A phenylalanine on a strand of the target, a SnoaL-like domain-containing protein from Rhodococcus, lay amid the site covered by a 117-residue nanobody. All structures and effects on binding described here were computed, and none was measured.

Target sequence: MTSPTAAAAKNAETIRAFADGQNNIDRQAIEALLTEDATFYPGARDALFEGREAFLDALLGWLNNHEDGRFKILTEIYTDDEAVNEWRFVAKTKDGADVDTHGIDYFKLRDGKILSKSSFRKV

Starting nanobody: EVQLVESGGGLVQTGGSLRLSCTASGSSSIFPVMGWYRQVPGTQYELVAGITSVGLTIYEDSVKGRFTISRDNAKNTLYLQMNSLKPEDTGMYYCAGILPFTGPFSWGQGTQVTVSS

Here is the predicted structure of the unmutated complex.
């Protein structure tokens, strides 16, 4: 029987803050949680955004292309250097169509910051 | 270099079953997440199902109750049992997996599933 390690607890704080940043579309809050070399793999075949700025531009661009968007985290798993979130994203498109998607995010972390985010989702 | 190789596709009648397999080679690490995507030519890729190394699963709504994803971590192998197949399930099925340290998505070459009326 073991308690979560300090590293895993810190990673949980980071990922939960990241989820809040996404829901608030808060660039500065998200930026503070990423390593400089963070990479984003959004789930489309061959799509990759390398570096903190490309990460932020891609993620926030996608979020800003929706209205009333909200991630609901269903399952979360944290270790000393990895995290997994199962989520649903509910929103409307700019034209008012409903969006409701289900996915898994896999994160690698380094020193309590996000090194990579990889999404398994409908693209 | 990691390679994913799919097998098990084919031609089947509506209501039939197929079982897809995907074996990973060239990696000693367990994939944290693996899944199946499908594509009908001229359309976007659709996530069919995903599974984590600890057994958490997700399914696209139209396949829930008909498809079952599973994995054997010891063999680095992913499976998709497809029952009650419909013509709408026709497409090229790709195995995909996340690797933590070398390009995040590895994709197989695909296996064709064709469901006839």

Numbering is sequential along each chain rather than by an antibody scheme, and residues belong to the binder unless marked as the target's. At the start, target F120 was surrounded by V33 of CDR1, framework Y37 and L47, and A96, I98 and F105 of CDR3. CDR2 rested on the target's strands, while framework Y45 and W107 met target loop residue R45.

Step 1 introduced V33L/G103W/F105W. V33 had contacted target I104 and F120, G103 in CDR3 had grazed target Y41, and F105 had lain against target G43, S119 and F120. Set against the starting design, the variant was at a predicted disadvantage. L33 kept the same partners, W103 reached target L48, and W105 met target Y41 and F120, but A96 lost target F120 and I58 in CDR2 lost target E86. The added bulk may have displaced neighbours, though no single mutation could be blamed.

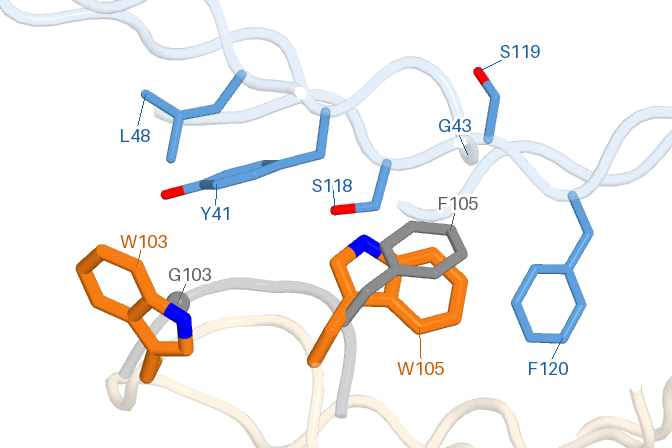
F105W and G103W near target Y41, L48 and F120, with old side chains gray, new ones orange and target residues blue. These views use one predicted model apiece and draw its polar contacts as dashes; the text goes by what most predictions agree on, which may be fewer bonds.

Step 2 made G97T at a CDR3 glycine that had only brushed target F120. The mutation was predicted to weaken binding. Threonine added no packing, while V33 lost target I104 and Y45 lost its hydrogen bond to target R45. A branched side chain here probably shifted how the binder sat.

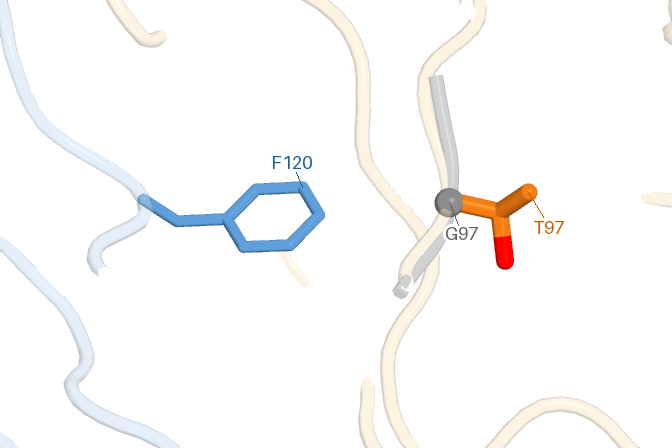
G97T beside target F120.

Step 3 tested P32Y in CDR1, where proline had rested on target Y106. In the model, this binder underperformed the starting design. Tyrosine kept that contact, reached target E82 and hydrogen-bonded to target K108, and further contacts formed elsewhere. However, V33, L56 and A96 parted from target I104, E86 and F120, respectively, and those losses apparently outweighed the gains.

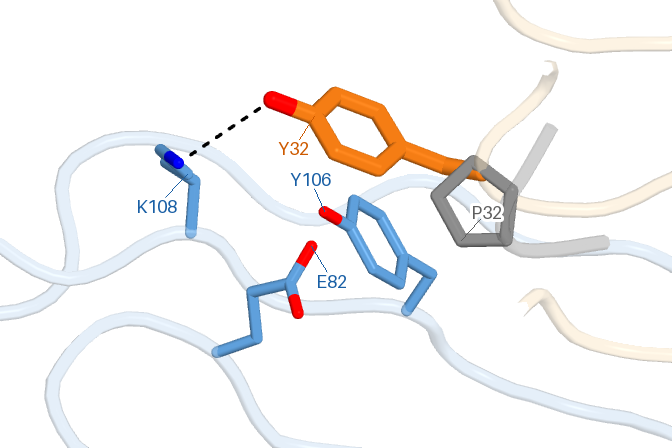
P32Y with target E82, Y106 and K108.

Step 4 placed G35F at a CDR1 position in marginal contact with target F120. With it in place, the binder was expected to bind far worse. No reliable bound arrangement emerged, possibly because a ring at position 35 claimed space needed by the target's phenylalanine.

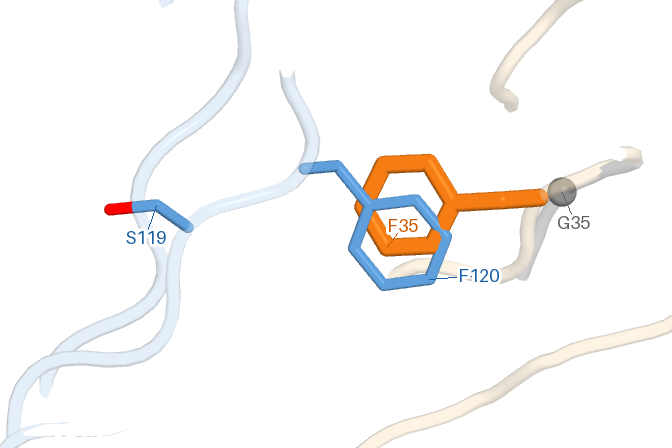
G35F laid onto the earlier pose, near target S119 and F120.

Step 5 turned to V54W in CDR2, where valine had scarcely reached target I77. Here, predicted binding got better, and the variant became the best design so far. Tryptophan spread over target I77, T79, E82 and V84, and Y45 gained a hydrogen bond between its backbone and that of target V123. The broad ring likely covered surface beyond the reach of valine.

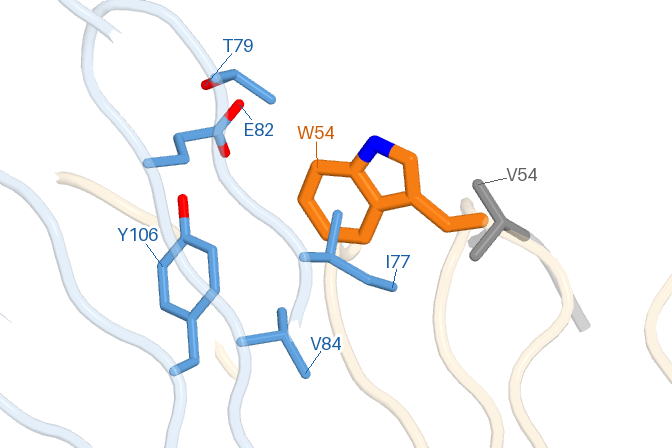
V54W with target I77, T79, E82 and V84.

Step 6 made F101L in CDR3, at a ring that had grazed target K108. The prediction was that this left binding about unchanged, and it was not kept. Leucine found no lasting partner, suggesting that the ring had contributed little.

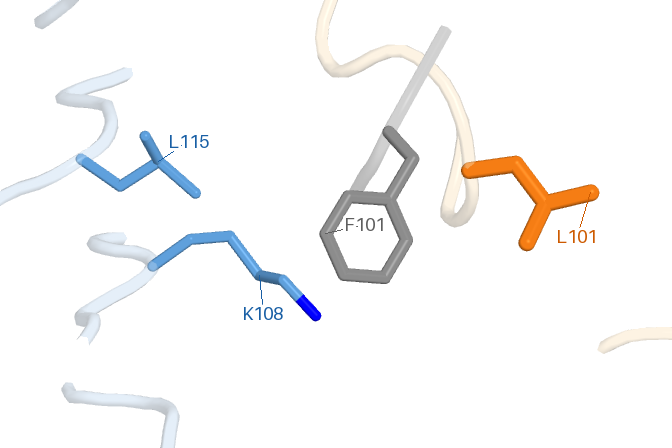
F101L near target K108 and L115.

Step 7 introduced M34N in CDR1, where methionine had made only glancing contact with target F120. Against the best design so far, the variant was at a large computed disadvantage. It could not be placed on the target with confidence. This position usually points into a nanobody's core, so a polar replacement may have undermined the support for CDR1.

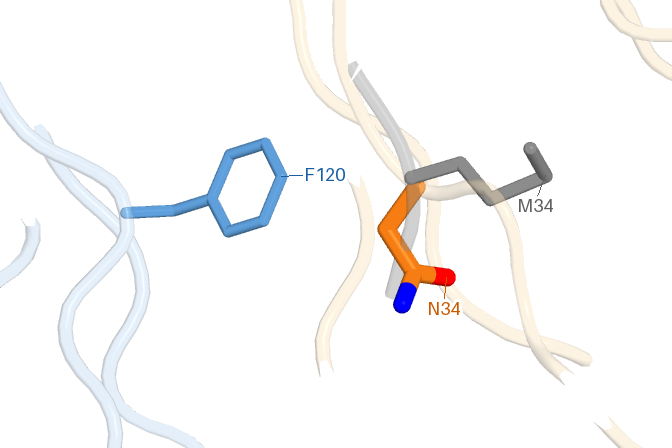
M34N laid onto the earlier pose, beside target F120.

Step 8 tested G103K at the CDR3 glycine that had skimmed target Y41. The mutation had essentially no effect on predicted binding and was set aside. Lysine made no stable contact and presumably faced solvent.

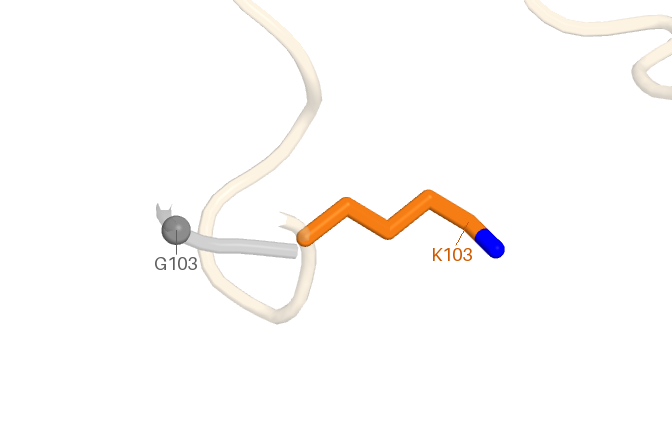
G103K, with the old binder laid onto the new pose.

Step 9 combined G35L/L56I/Y59L. In CDR2, L56 had lain on target T75 and E86 and Y59 had brushed target H102, while G35 had bordered target F120. The modelled binder fell far short of the best design so far. No dependable complex was found. Crowding at position 35 would agree with step 4, although the CDR2 mutations could also have contributed.

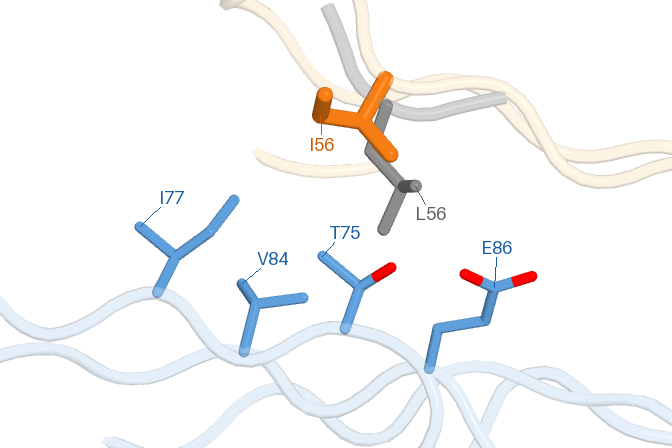
L56I laid onto the earlier pose, near target T75, I77, V84 and E86.

Step 10 made L56T alone, replacing the leucine that had contacted target T75 and E86. With threonine there, the binder was predicted to bind worse. Both partners remained, but the backbone bond from Y45 to target V123 disappeared. The smaller, more polar side chain perhaps covered the same patch less well.

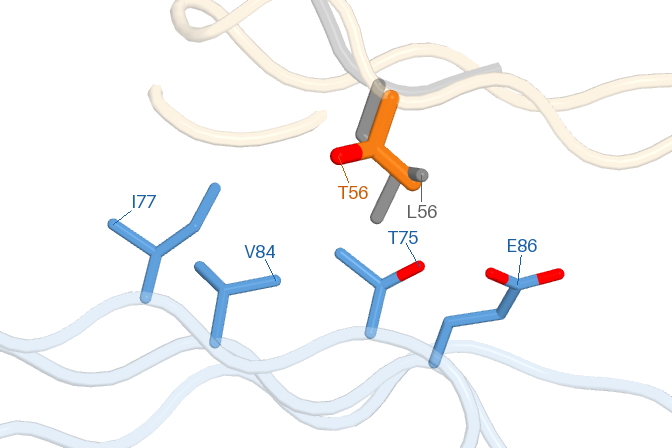
L56T with target T75 and E86.

Step 11 introduced I58V/G97I/F105L. I58 had sat against target E86, H102, G103 and I104, G97 had grazed target F120, and F105 had engaged target Y41, G43, S118 and F120. For this set, computed binding got much worse. The model gave no trustworthy placement. Trimming two well-packed side chains and enlarging the glycine were all plausible causes that could not be separated.

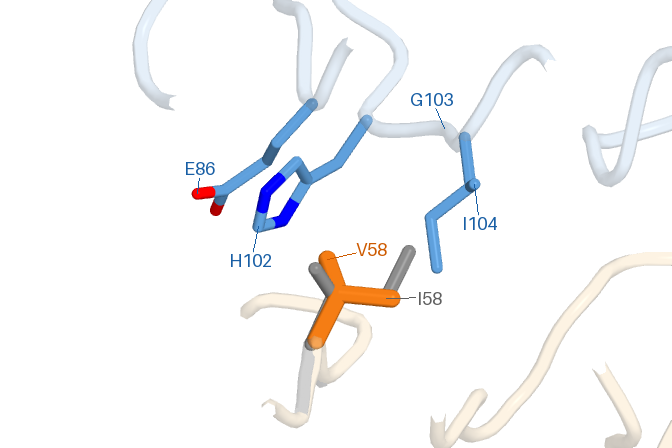
I58V laid onto the earlier pose, with target E86, H102, G103 and I104.

Step 12 tested S29F/W54I/F101L. S29 in CDR1 had lacked a regular partner, W54 had covered target I77, T79, E82 and V84, and F101 had brushed target K108. The expectation from modelling was that the set greatly weakened binding. I54 retained only target I77, F29 and L101 made no lasting contact, and framework Q44 and Y45 both lost target V123. Since F101L alone had been neutral, suspicion fell on W54I, S29F or the combination.

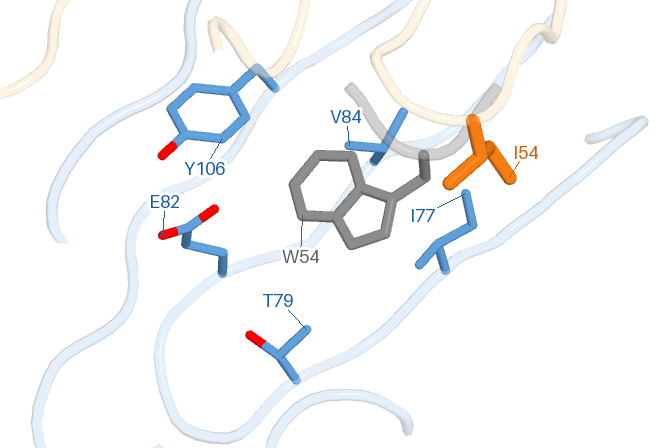
W54I with target I77, T79, E82 and V84.

Step 13 brought together P32V/V33I/P100R. P32 had contacted target Y106, V33 had met target I104, Y106 and F120, and P100 in CDR3 had lightly touched target Y106 and K108. The computed comparison with the best design so far was roughly a tie, and the set was not adopted. V32 kept target Y106, I33 lost target I104, and R100 formed a salt bridge with target E82. A gain and a loss may have cancelled.

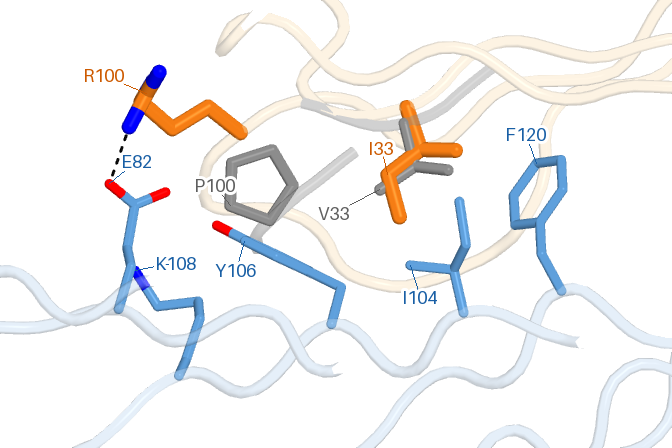
V33I and P100R with target E82, I104, Y106, K108 and F120.

Step 14 made I58S at the CDR2 isoleucine that had spanned target E86, H102, G103 and I104. The mutation sharply weakened predicted binding. No convincing complex remained. Serine was probably too small and polar for this stretch of strands, which pointed to I58 as a hydrophobic anchor.

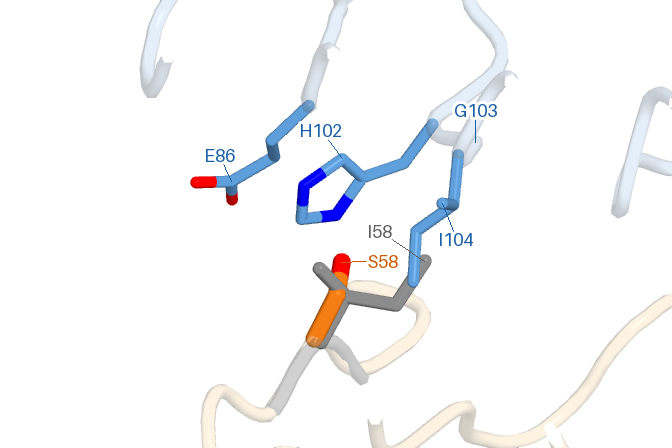
I58S laid onto the earlier pose, near target E86, H102, G103 and I104.

Step 15 introduced P32E at the proline lying on target Y106. This binder was predicted to trail the best design so far by a wide margin. Its position on the target was unresolved. A carboxylate would be a poor partner for the aromatic ring and might be repelled by nearby target E82, and CDR1 may also have missed the rigidity of proline.

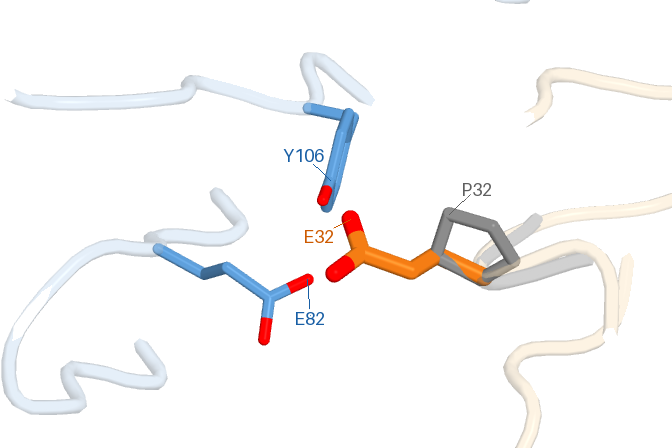
P32E laid onto the earlier pose, beside target E82 and Y106.

Step 16 tested P100R alone, at the proline that had skimmed target Y106 and K108. With arginine in place, the binder was expected to bind better, and the mutation was carried forward alongside V54W. R100 lay against target E82, formed a salt bridge with it and made a backbone hydrogen bond to target K108. Charge pairing likely helped, and the result implied that P32V/V33I had offset the benefit in step 13.

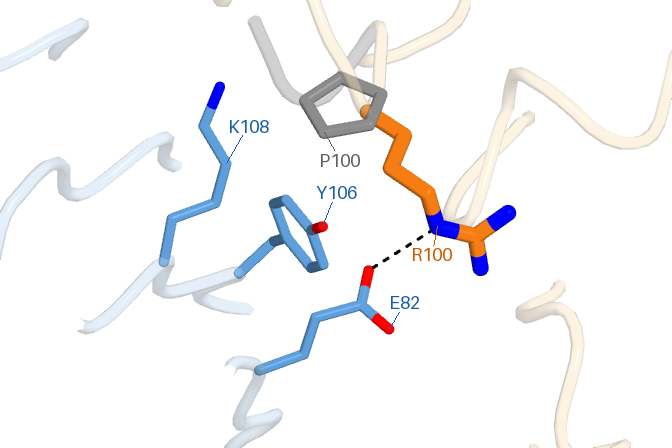
P100R with target E82, Y106 and K108.

Step 17 combined W54K/F101S/P104A. W54 had lain across target I77, T79, E82 and V84, F101 had grazed target K108, and P104 in CDR3 had rested on target Y41. In this case, modelled binding improved, and all three mutations were kept. K54 and S101 only brushed target I77 and K108, respectively, and A104 retained target Y41. G103 gained a backbone hydrogen bond to target S118, while Y45 lost its bond to target V123. Removing the proline may have let CDR3 settle, and lysine may have suited the acidic surroundings of target E82. Neither idea was isolated, and the contacts did not explain why losing the tryptophan was tolerated.

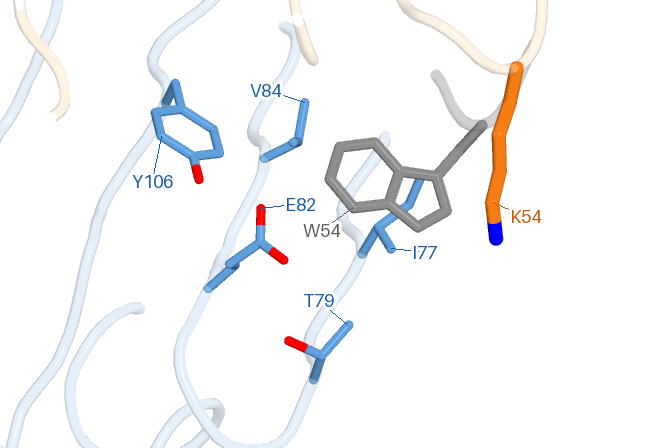
W54K with target I77, T79, E82 and V84.

Step 18 introduced V33W/A96V/I98P. All three original residues had contacted target F120, with V33 also meeting target I104 and I98 meeting target Y106 and S118. The calculation suggested that binding became far weaker. W33 kept the same partners, but V96 hardly reached target F120 and P98 lost target S118. Although T102 gained a backbone hydrogen bond to target S116, R100 no longer packed against target E82, and G108 lost a backbone bond to target R45. Extra bulk and a constrained backbone may together have distorted a close fit.

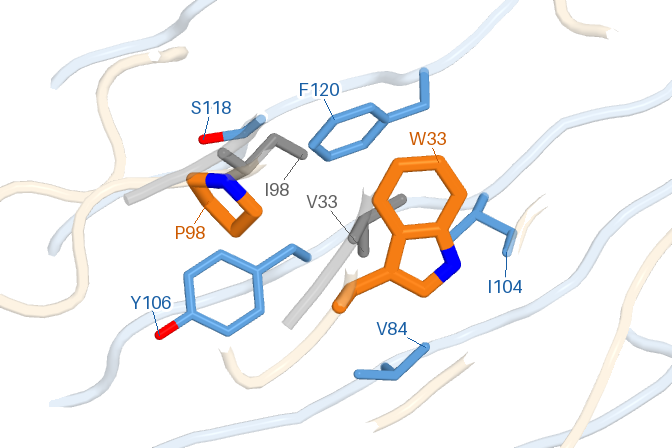
V33W and I98P with target I104, Y106, S118 and F120.

Step 19 made P32M/I58L/R100N. P32 had rested on target Y106, I58 had covered target E86, H102, G103 and I104, and R100 had engaged target E82 and K108. In the prediction, this binder greatly underperformed the best design so far. M32 added target V84, and backbone hydrogen bonds linked N100 to target Y106 and K108 and T102 to target S116. Yet the salt bridge was gone, L58 lost target E86, and V33 lost target I104. The new contacts apparently could not replace these, though each mutation's share remained unknown.

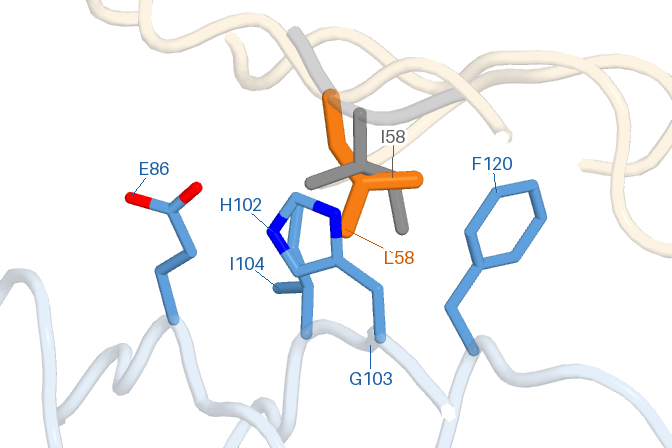
I58L with target E86, H102, G103 and I104.

The best design overall came from step 17 and carried V54K/P100R/F101S/P104A. It was predicted to bind far better than the starting nanobody, with a confidently modelled interface.

Final nanobody: EVQLVESGGGLVQTGGSLRLSCTASGSSSIFPVMGWYRQVPGTQYELVAGITSKGLTIYEDSVKGRFTISRDNAKNTLYLQMNSLKPEDTGMYYCAGILRSTGAFSWGQGTQVTVSS

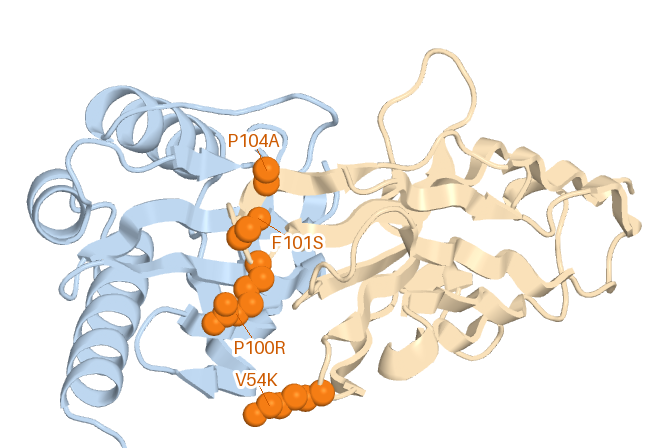
The whole final complex, with the target pale blue, the binder pale orange and side chains that differ from the start as orange spheres.

Overall, the predictions favored a snug hydrophobic enclosure of target F120 by V33, Y37, L47, A96, I98 and F105, with glycine retained at positions 35 and 97. Along the strands they favored a compact nonpolar residue at 32 against target Y106, leucine at 56 and isoleucine at 58. Polar contacts completed the preferred interface: R100 paired with target E82, D61 paired with target R88, and G103 made a backbone bond to target S118. Framework Y45, Y94 and W107 lay against target R45, although the framework was never varied. Position 54 accepted tryptophan or, together with S101 and A104, lysine, and positions 101 and 103 tolerated some change. The predictions disfavored added bulk around target F120, polar replacements for M34 or I58, and tyrosine or glutamate at 32, and new peripheral contacts generally did not repay disturbed central packing.